Scientist: The site on this Pedobacter RelE/ParE family toxin mixes acidic, basic and greasy side chains across helices and a strand. How does a nanobody satisfy them all?

The target is MPLTIVWTETAKETYIYVLDYLDEFWGKKHVNNFIKKTDKVFKLVASNPQMFHNIYENDSVRKGLLHKNCAFLYRISEENIELLAFWDTRQEPFL

The starting nanobody is QVQLVESGGGLAKPGGSLRLSCVATGTIDDKAKMGWYRQAPGKDRELVAEIYRTGRTKYADSVKGRFTISRDDAKNAVYLQMSDLKSEDTAVYYCNIELINFQSVGSRAEEYWGQGTRVTVSS

Folding the sequences together gives this model.
Amino acid sequence: MPLTIVWTETAKETYIYVLDYLDEFWGKKHVNNFIKKTDKVFKLVASNPQMFHNIYENDSVRKGLLHKNCAFLYRISEENIELLAFWDTRQEPFL
Amino acid sequence: QVQLVESGGGLAKPGGSLRLSCVATGTIDDKAKMGWYRQAPGKDRELVAEIYRTGRTKYADSVKGRFTISRDDAKNAVYLQMSDLKSEDTAVYYCNIELINFQSVGSRAEEYWGQGTRVTVSS
Repeated sequence: MPLTIVWTETAKETYIYVLDYLDEFWGKKHVNNFIKKTDKVFKLVASNPQMFHNIYENDSVRKGLLHKNCAFLYRISEENIELLAFWDTRQEPFL
Repeated sequence: QVQLVESGGGLAKPGGSLRLSCVATGTIDDKAKMGWYRQAPGKDRELVAEIYRTGRTKYADSVKGRFTISRDDAKNAVYLQMSDLKSEDTAVYYCNIELINFQSVGSRAEEYWGQGTRVTVSS
């Protein structure tokens, strides 16, 4: 039974920053393709929450990859996958 | 439902100035990109300027140094200050706002357009 995706305010803001970067340097087509691919990853994580390894021992927070240069953090709970942040791995983290 | 209302267009002489305003109504909390496009008679719609949530801007080469885009997220507004106007700036100007709709199964980009405001530059 897939868990429910929940967006934190920080996740929304950082996701928009990633989309803006893609739009500015690569154009709208790349933004649309990125959204489609990330939605597929979210569905996989919702059905298989432990597909990515946890960051710290015994921590419910995990780091996933949407693209070789785009990472995200999420927290697993009994009912939810809580999206925490997104960033370009070649850029400075802002968490 | 989001509606965009442009204003500030009109008649100007070459070298003159105009300031366009676009205000959105409704709930628009997750704004990504805002911009201005224009369409001259018999031509395709073209980008004039856009401004990202970060404040970064992008301009068409034909308007660089003459036009300045800005946004006020508290007022749900985007502006275009047009200076040193030329006859080739004559067009209908449209504002554009992109929203990100966050859902439990993903996200979706939604794009909204105004009805346009006419700018005419003639001697």

Colleague: Every structure and outcome here is a model's prediction, plausible but unverified by measurement. Numbering runs sequentially along each chain, with no antibody scheme. Mutated residues are the binder's, and the partners they touch are the target's. Each mutant is built on and compared with the incumbent, the best design so far.

Scientist: Take Y52Q with G106F. In CDR2, Tyr52 rests against Asp20, Asp23 and Glu24; in CDR3, Gly106 makes a backbone hydrogen bond to Trp7. Is this mutant predicted to outperform the start?

Colleague: No, it greatly underperforms, and the model cannot place it with confidence. Losing the tyrosine ring or crowding the glycine's position could each be responsible.

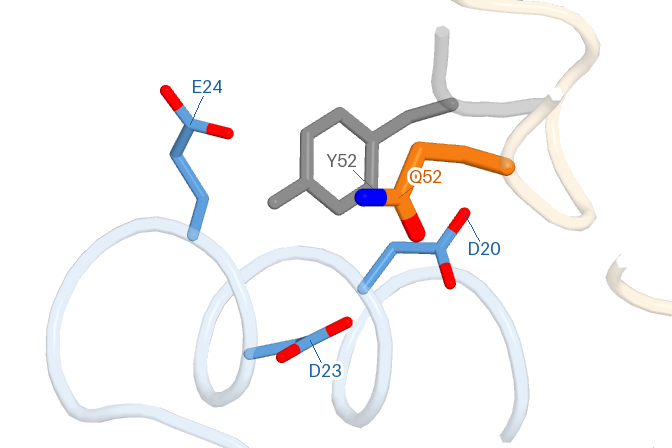
Y52Q beside target Asp20, Asp23 and Glu24, with the old side chain gray, the new one orange and target residues blue. These views use one predicted model apiece and draw its polar contacts as dashes; the discussion ignores those that don't recur across predictions.

Scientist: Next come K33Y and E98Q. Lys33 in CDR1 forms a salt bridge with Asp23, while Glu98 in CDR3 sits near Asp20 and Asp23. Is stronger binding predicted?

Colleague: Yes, it appears stronger, and this becomes the incumbent. Tyr33 lies against Lys28 and hydrogen-bonds to it, Gln98 bonds to Asn32, and the binder's Arg53 gains salt bridges to Asp20 and Asp23. Removing a negative charge near those acids plausibly helps, though the mutations share the credit.

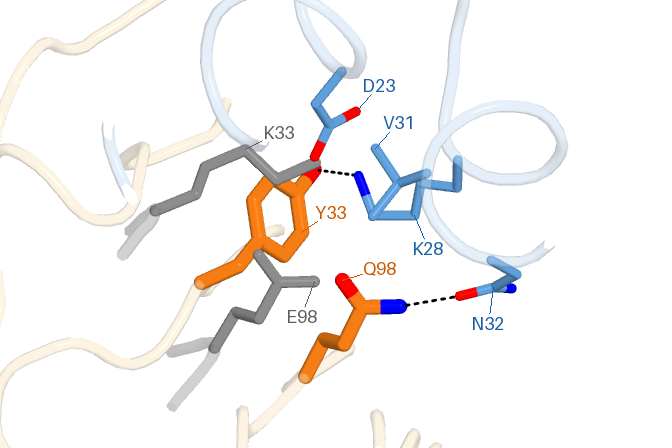
K33Y and E98Q with target Asp23, Lys28, Val31 and Asn32.

Scientist: Are Y33R and R53L bad news? Tyr33 holds Lys28, and Arg53 in CDR2 touches Ile16 and pairs with both aspartates.

Colleague: Yes, predicted binding suffers. Arg33 pairs with Asp23 but approaches the positive Lys28, and Leu53 finds no lasting partner. Repulsion and the lost Arg53 bridges probably outweigh the new pairing.

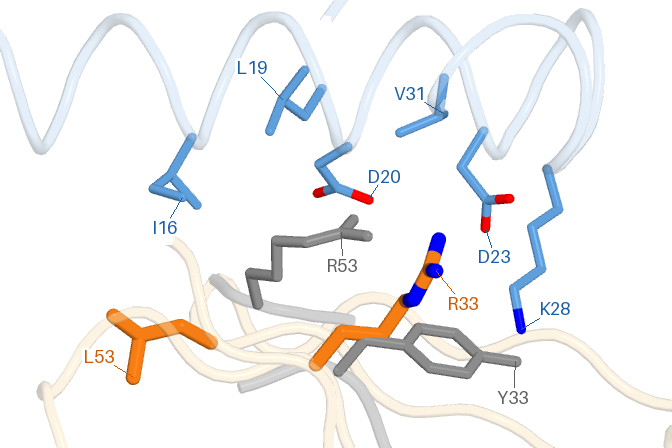
R53L and Y33R with target Ile16, Asp20, Asp23 and Lys28.

Scientist: Consider D30N, T54S and G106S. Asp30 in CDR1 has no steady partner, Thr54 touches Tyr17 and hydrogen-bonds to Asp20, and Gly106 bonds to Trp7. Does this beat the incumbent?

Colleague: No, it is predicted to fall far short. Asn30 stays unengaged, Ser54 only grazes its partners, and Ser106 trades Trp7 for Asp39. The binder's Arg53 also loses its bonds to Asp20, so both CDR2 and CDR3 seem to loosen.

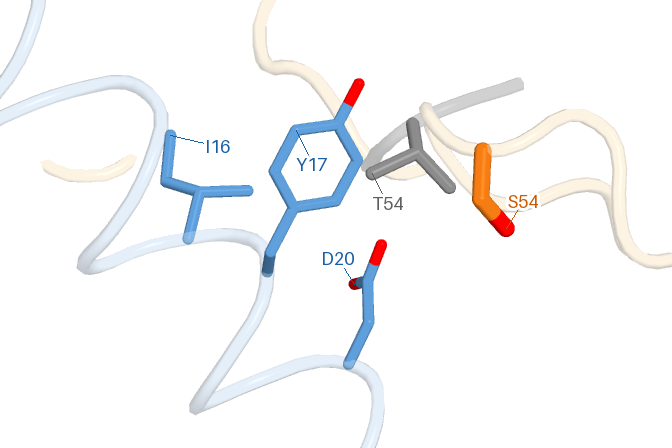
T54S with target Ile16, Tyr17 and Asp20.

Scientist: With Y33D, Y52H and G106R, we alter the contacts to Lys28, the acidic patch and Trp7, respectively. Is binding expected to strengthen?

Colleague: No, it appears weaker, and the pose moves. Asp33 pairs with Lys28 but sits near Asp23, His52 keeps only Asp20, and Arg106 has no steady contact. Either charge at position 33 seems to meet a like-charged neighbor.

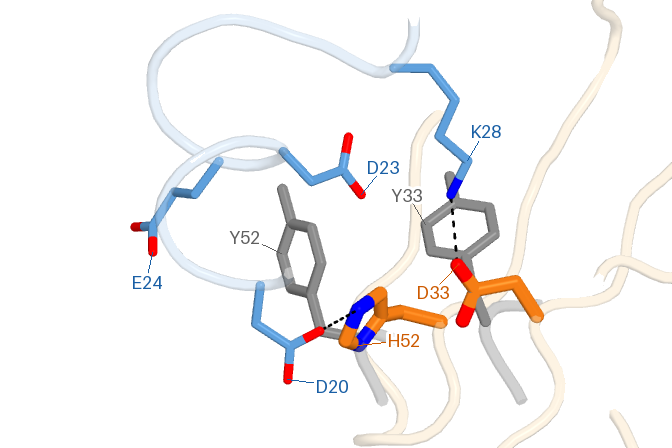
Y52H and Y33D with target Asp20, Asp23, Glu24 and Lys28.

Scientist: In CDR3, Ile100 sits against Ile16 and Leu19. Ser107 touches Trp7, hydrogen-bonds to Tyr15 and bonds through its backbone to Asp39. Do I100L and S107A hurt?

Colleague: Yes, modelled binding drops. Leu100 keeps the same partners, while Ala107 touches Tyr15 without the hydrogen bond, and the binder's Gly106 lets go of Trp7. Alanine may offer too little surface to repay the missing hydroxyl.

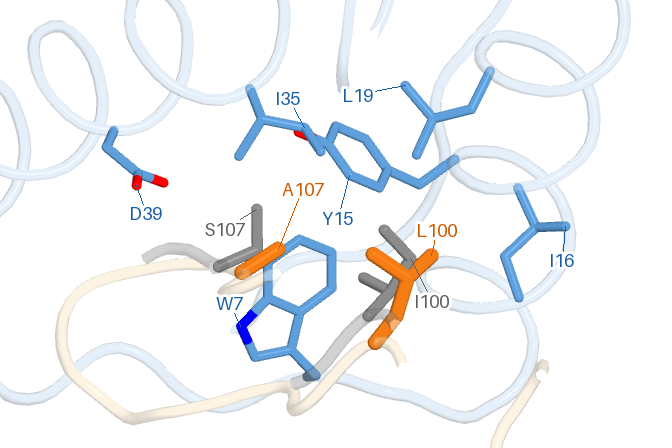
S107A and I100L with target Trp7, Tyr15, Ile16, Leu19 and Asp39.

Scientist: What about F102I with S104F? Phe102 nestles against Trp7, Lys12 and Ile16, and Ser104 pairs backbone to backbone with Ile5. Does this outperform the incumbent?

Colleague: No, it is predicted to do far worse, with no reliable pose. Isoleucine may poorly replace the flat ring, or a bulky residue at 104 may disturb the strand pairing.

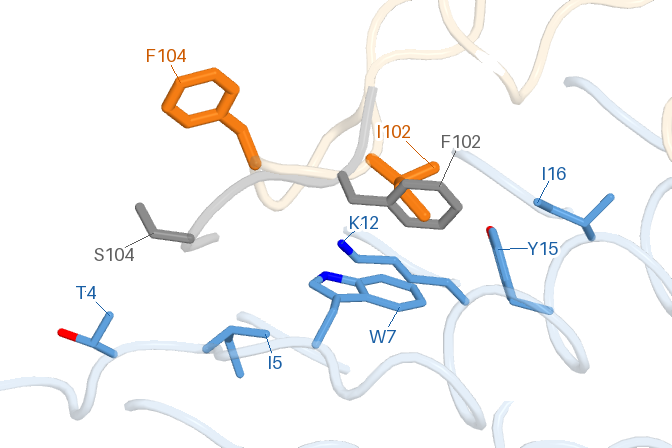
F102I and S104F with target Ile5, Trp7, Lys12 and Ile16.

Scientist: E50F, Y52H and R53S all fall in CDR2. Glu50 brushes Lys28, while Tyr52 and Arg53 engage the acidic patch. Is tighter binding predicted?

Colleague: No, it appears much weaker, and no convincing complex emerges. Replacing two partners of the aspartates at once is a plausible cause, though Phe50 may contribute.

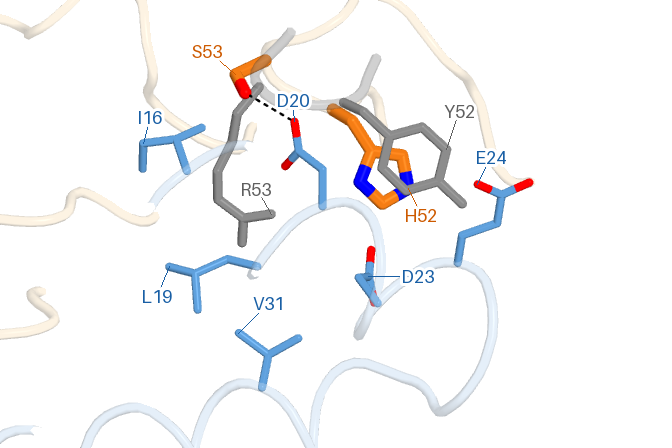
R53S and Y52H with target Ile16, Asp20, Asp23 and Glu24.

Scientist: Gln103 and Gly106 both make backbone hydrogen bonds to Trp7. Is there a price for Q103S with G106S?

Colleague: Yes, predicted binding falls. Both bonds disappear, as does the binder's Ser104 pairing with Ile5. Side chains can influence backbone shape, so the loop probably sits less well along the strand.

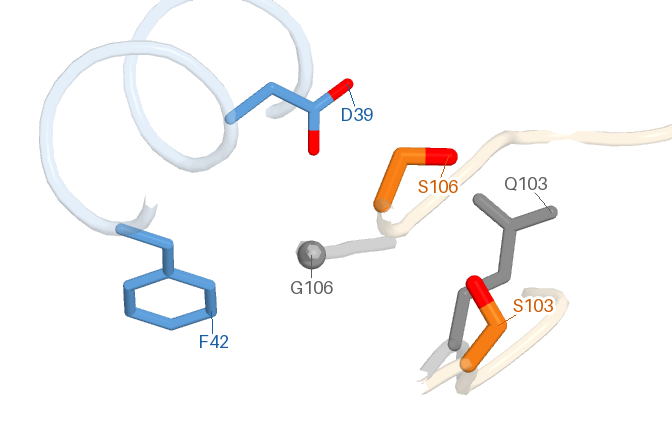
G106S and Q103S with target Asp39 and Phe42.

Scientist: Now Y33K, I100V and G106S, where the old residues contact Lys28, the Ile16 and Leu19 pair, and Trp7. Is this an improvement?

Colleague: No, it underperforms in the model. Lys33 regains Asp23 but gives up Lys28, Val100 only skims Tyr15 and Leu19, and Ser106 again trades Trp7 for Asp39. Thinner packing and the lost backbone bond could both matter.

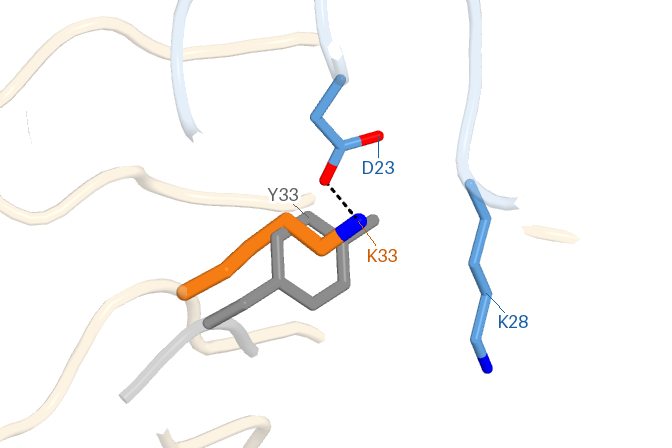
Y33K with target Asp23 and Lys28.

Scientist: Y33N, F102L and A109P change the Lys28 partner, the ring beside Trp7 and a CDR3 alanine grazing Asn32 and Ile35. Should binding be stronger?

Colleague: No, it is predicted to be far weaker, without a trustworthy pose. Two aromatic rings go and proline constrains the backbone, but their effects cannot be separated.

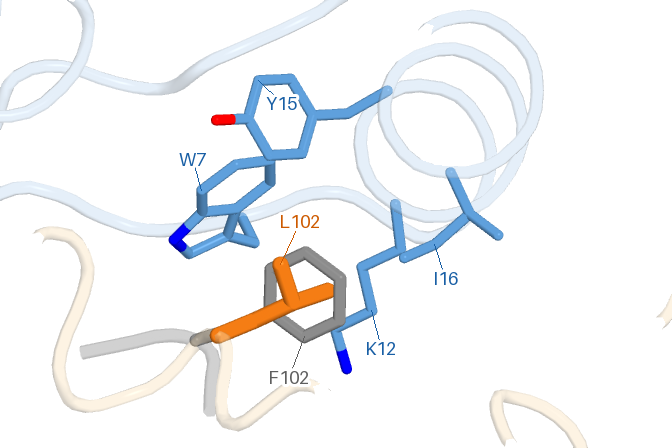
F102L with target Trp7, Lys12, Tyr15 and Ile16.

Scientist: Arg56 in CDR2 pairs with Glu24. Arg108 in CDR3 pairs with Asp39 but lies near Lys43. Are R56L and R108D bad news?

Colleague: Yes, predicted binding suffers greatly. Leu56 hardly reaches Glu24, Asp108 merely brushes Ile35, and the Ile5 backbone pairing goes. Losing both salt bridges likely outweighs any relief near Lys43.

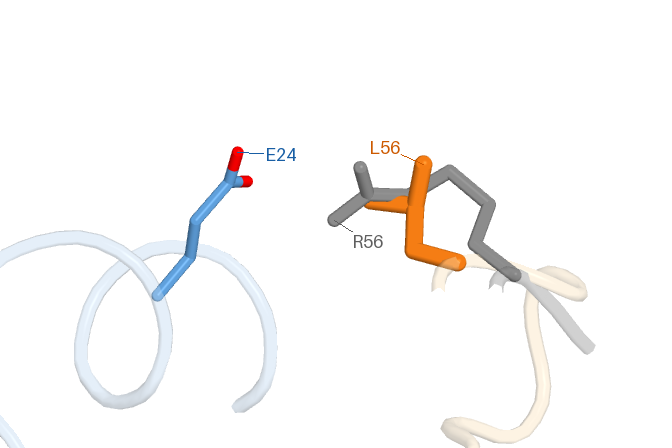
R56L with target Glu24.

Scientist: Try F102L, S107R and R108T. Phe102 and Ser107 both touch Trp7, and Arg108 bridges to Asp39. Does this mutant come out ahead?

Colleague: No, it is predicted to trail badly, and its placement is uncertain. A charged arginine may fit poorly beside Trp7 and Tyr15, but the lost ring and salt bridge are also suspects.

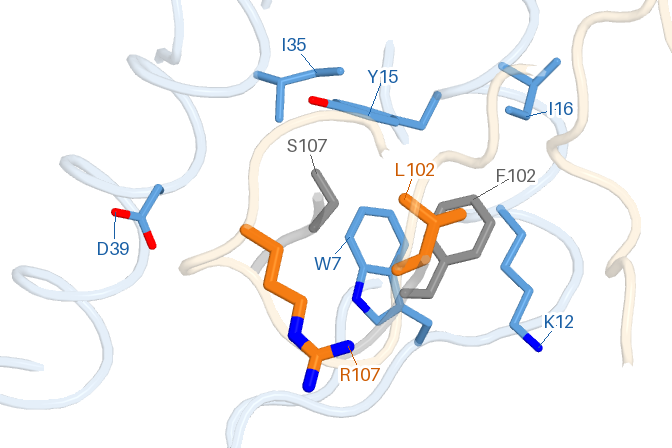
F102L and S107R with target Trp7, Lys12, Tyr15, Ile16 and Asp39.

Scientist: Suppose we make just Y33R and F102L, replacing the rings against Lys28 and Trp7. Is stronger binding expected?

Colleague: No, it appears far weaker. Arg33 again sits between attractive Asp23 and repulsive Lys28, and the binder's Thr54 loses its bonds to Asp20. Leu102 keeps the phenylalanine's partners, so contacts alone don't explain any cost there.

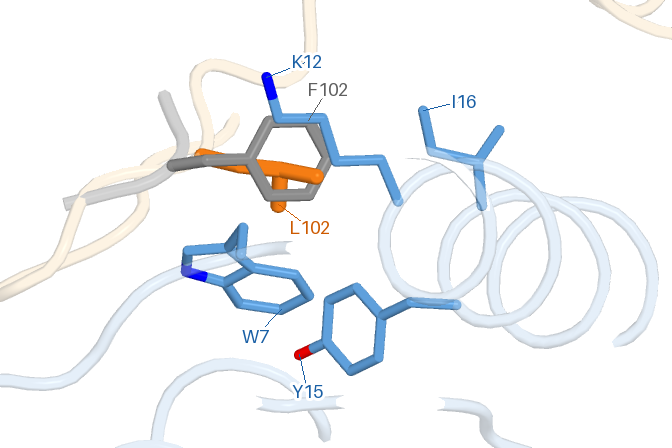
F102L against target Trp7, Lys12, Tyr15 and Ile16.

Scientist: Then A32I, T54S and S107L. Ala32 in CDR1 has no steady contact, Thr54 touches Tyr17 and Asp20, and Ser107 meets Trp7, Tyr15 and Asp39. Does binding suffer?

Colleague: No, predicted binding rises sharply, making this the incumbent. Leu107 fits against Trp7, Tyr15, Ile35 and Thr38 while keeping the backbone bond to Asp39. Ile32 and Ser54 make only glancing contacts, and the binder's Tyr33 adds Asp23 and Val31. Filling that largely hydrophobic patch with leucine is the likeliest explanation, though no mutant isolates it.

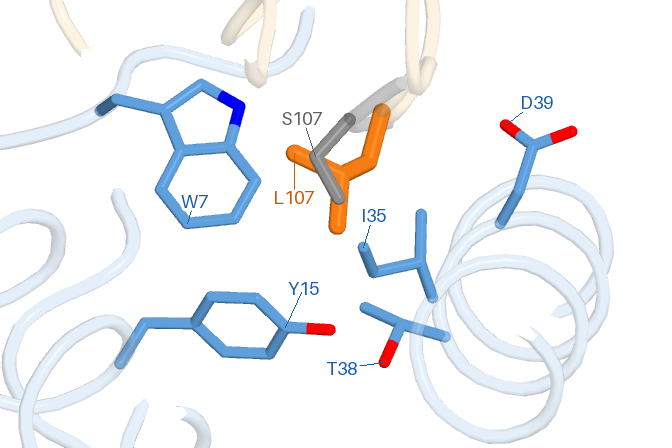
S107L with target Trp7, Tyr15, Ile35, Thr38 and Asp39.

Scientist: Tyr33 now touches Asp23, Lys28 and Val31, Gln103 bonds to Trp7, and Ala109 rests on Ile35. Do Y33K, Q103G and A109L outperform this incumbent?

Colleague: No, the mutant greatly underperforms in the model, and the pose shifts. Lys33 keeps only Asp23, Gly103 disengages, and Leu109 stays on Ile35. The binder's Glu50 also loses a salt bridge to Lys28. Losing the ring and loosening the loop are both plausible causes.

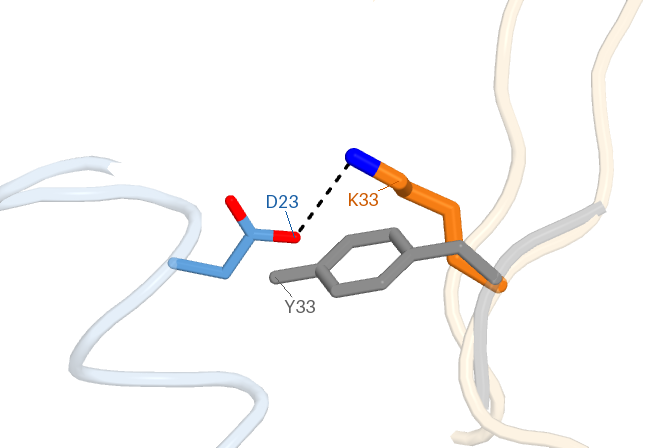
Y33K with target Asp23, the old binder overlaid on the new pose.

Scientist: Tyr33 and Arg56 both engage Asp23 in the incumbent. Are Y33R and R56G predicted to bind more strongly?

Colleague: No, binding appears much weaker, again with a displaced pose. Arg33 pairs with Asp23 but crowds Lys28 with like charge, and Gly56 cannot form a salt bridge. Arginine at 33 seems a poor substitute for arginine at 56.

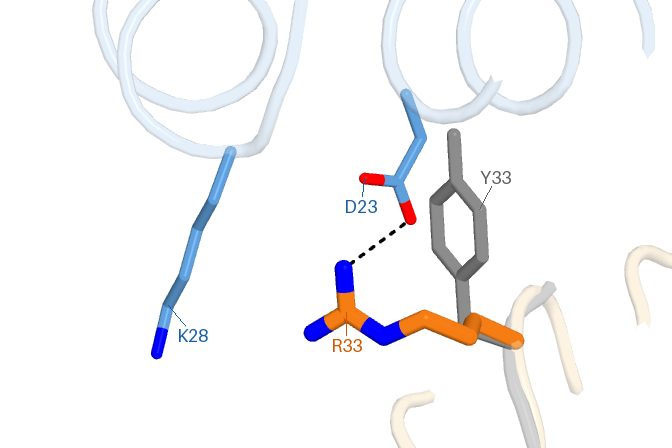
Y33R with target Asp23 and Lys28, the old binder overlaid on the new pose.

Scientist: Y33F removes the hydroxyl that bonds to Asp23, and A109L enlarges the residue on Ile35. Is that bad news?

Colleague: No, it is predicted to be about neutral, so the incumbent stays. Phe33 still lies against Lys28 and Val31, and Leu109 against Ile35. The ring probably matters more than its hydroxyl, unless the two mutations offset each other.

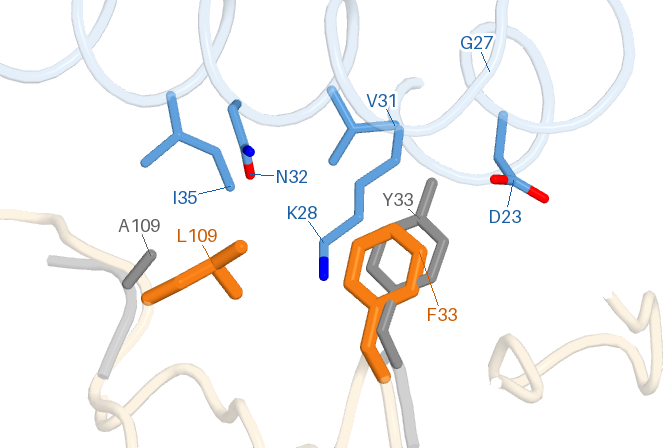
Y33F and A109L with target Asp23, Lys28, Val31 and Ile35.

Scientist: Consider Y52G, V105E and G106S. Tyr52 hydrogen-bonds to Leu19's backbone and Asp20, Val105 grazes Ile5, Asp39 and Lys43, and Gly106 bonds to Trp7. Does this beat the incumbent?

Colleague: No, it is predicted to underperform. Gly52 scarcely touches Asp23, Glu105 finds no steady partner, and Ser106 bonds to Lys43 instead. That new bond apparently cannot repay the lost tyrosine and CDR3's lost backbone bonds to Ile5 and Trp7.

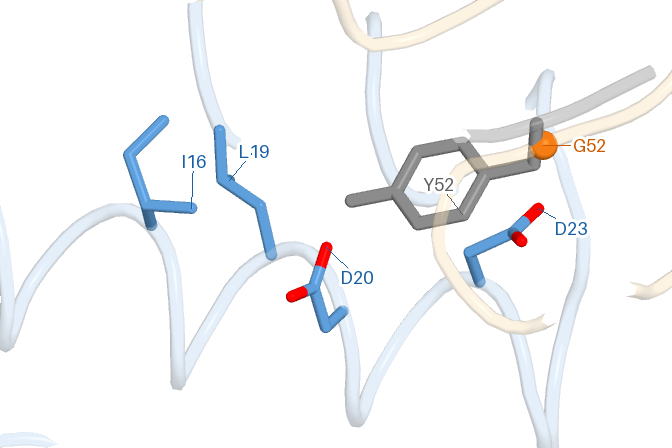
Y52G with target Ile16, Leu19, Asp20 and Asp23.

Scientist: Which design is best overall?

Colleague: The one carrying A32I, K33Y, T54S, E98Q and S107L. It has a confident modelled interface and is predicted to bind far better than the start.

Its sequence is QVQLVESGGGLAKPGGSLRLSCVATGTIDDKIYMGWYRQAPGKDRELVAEIYRSGRTKYADSVKGRFTISRDDAKNAVYLQMSDLKSEDTAVYYCNIQLINFQSVGLRAEEYWGQGTRVTVSS

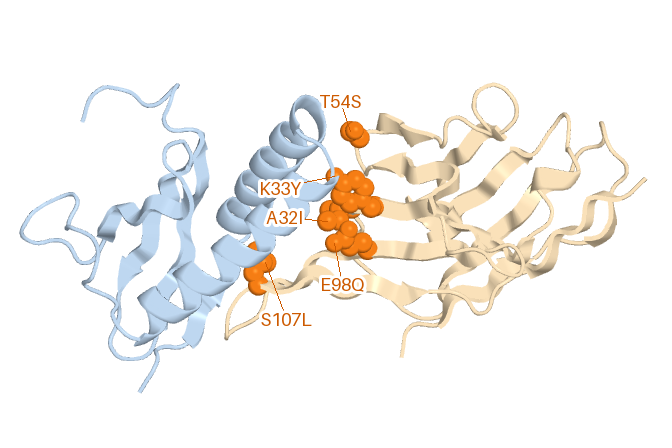
The final complex, with the target pale blue, the binder pale orange and side chains that differ from the start as orange spheres.

Scientist: So what does this target want from a binder?

Colleague: The predictions favor a hydrophobic CDR3: Phe102 against the target's Trp7, Lys12 and Ile16, Leu107 against Trp7, Tyr15, Ile35 and Thr38, and Ile100 beside Tyr15 and Ile35. The binder's Gln103, Ser104 and Gly106 supply backbone bonds to the target's strand.

For the target's acidic helix, they favor Tyr52, Arg53 and Arg56 on the binder, with neutral Gln98 nearby. Binder position 33 suits an uncharged aromatic ring against the target's Lys28 and Val31.

They argue against a charge at 33, an aliphatic residue at 102, any side chain at 106, and stripping the tyrosine or arginines from CDR2. Because the mutations come in groups, each single-position preference remains an inference.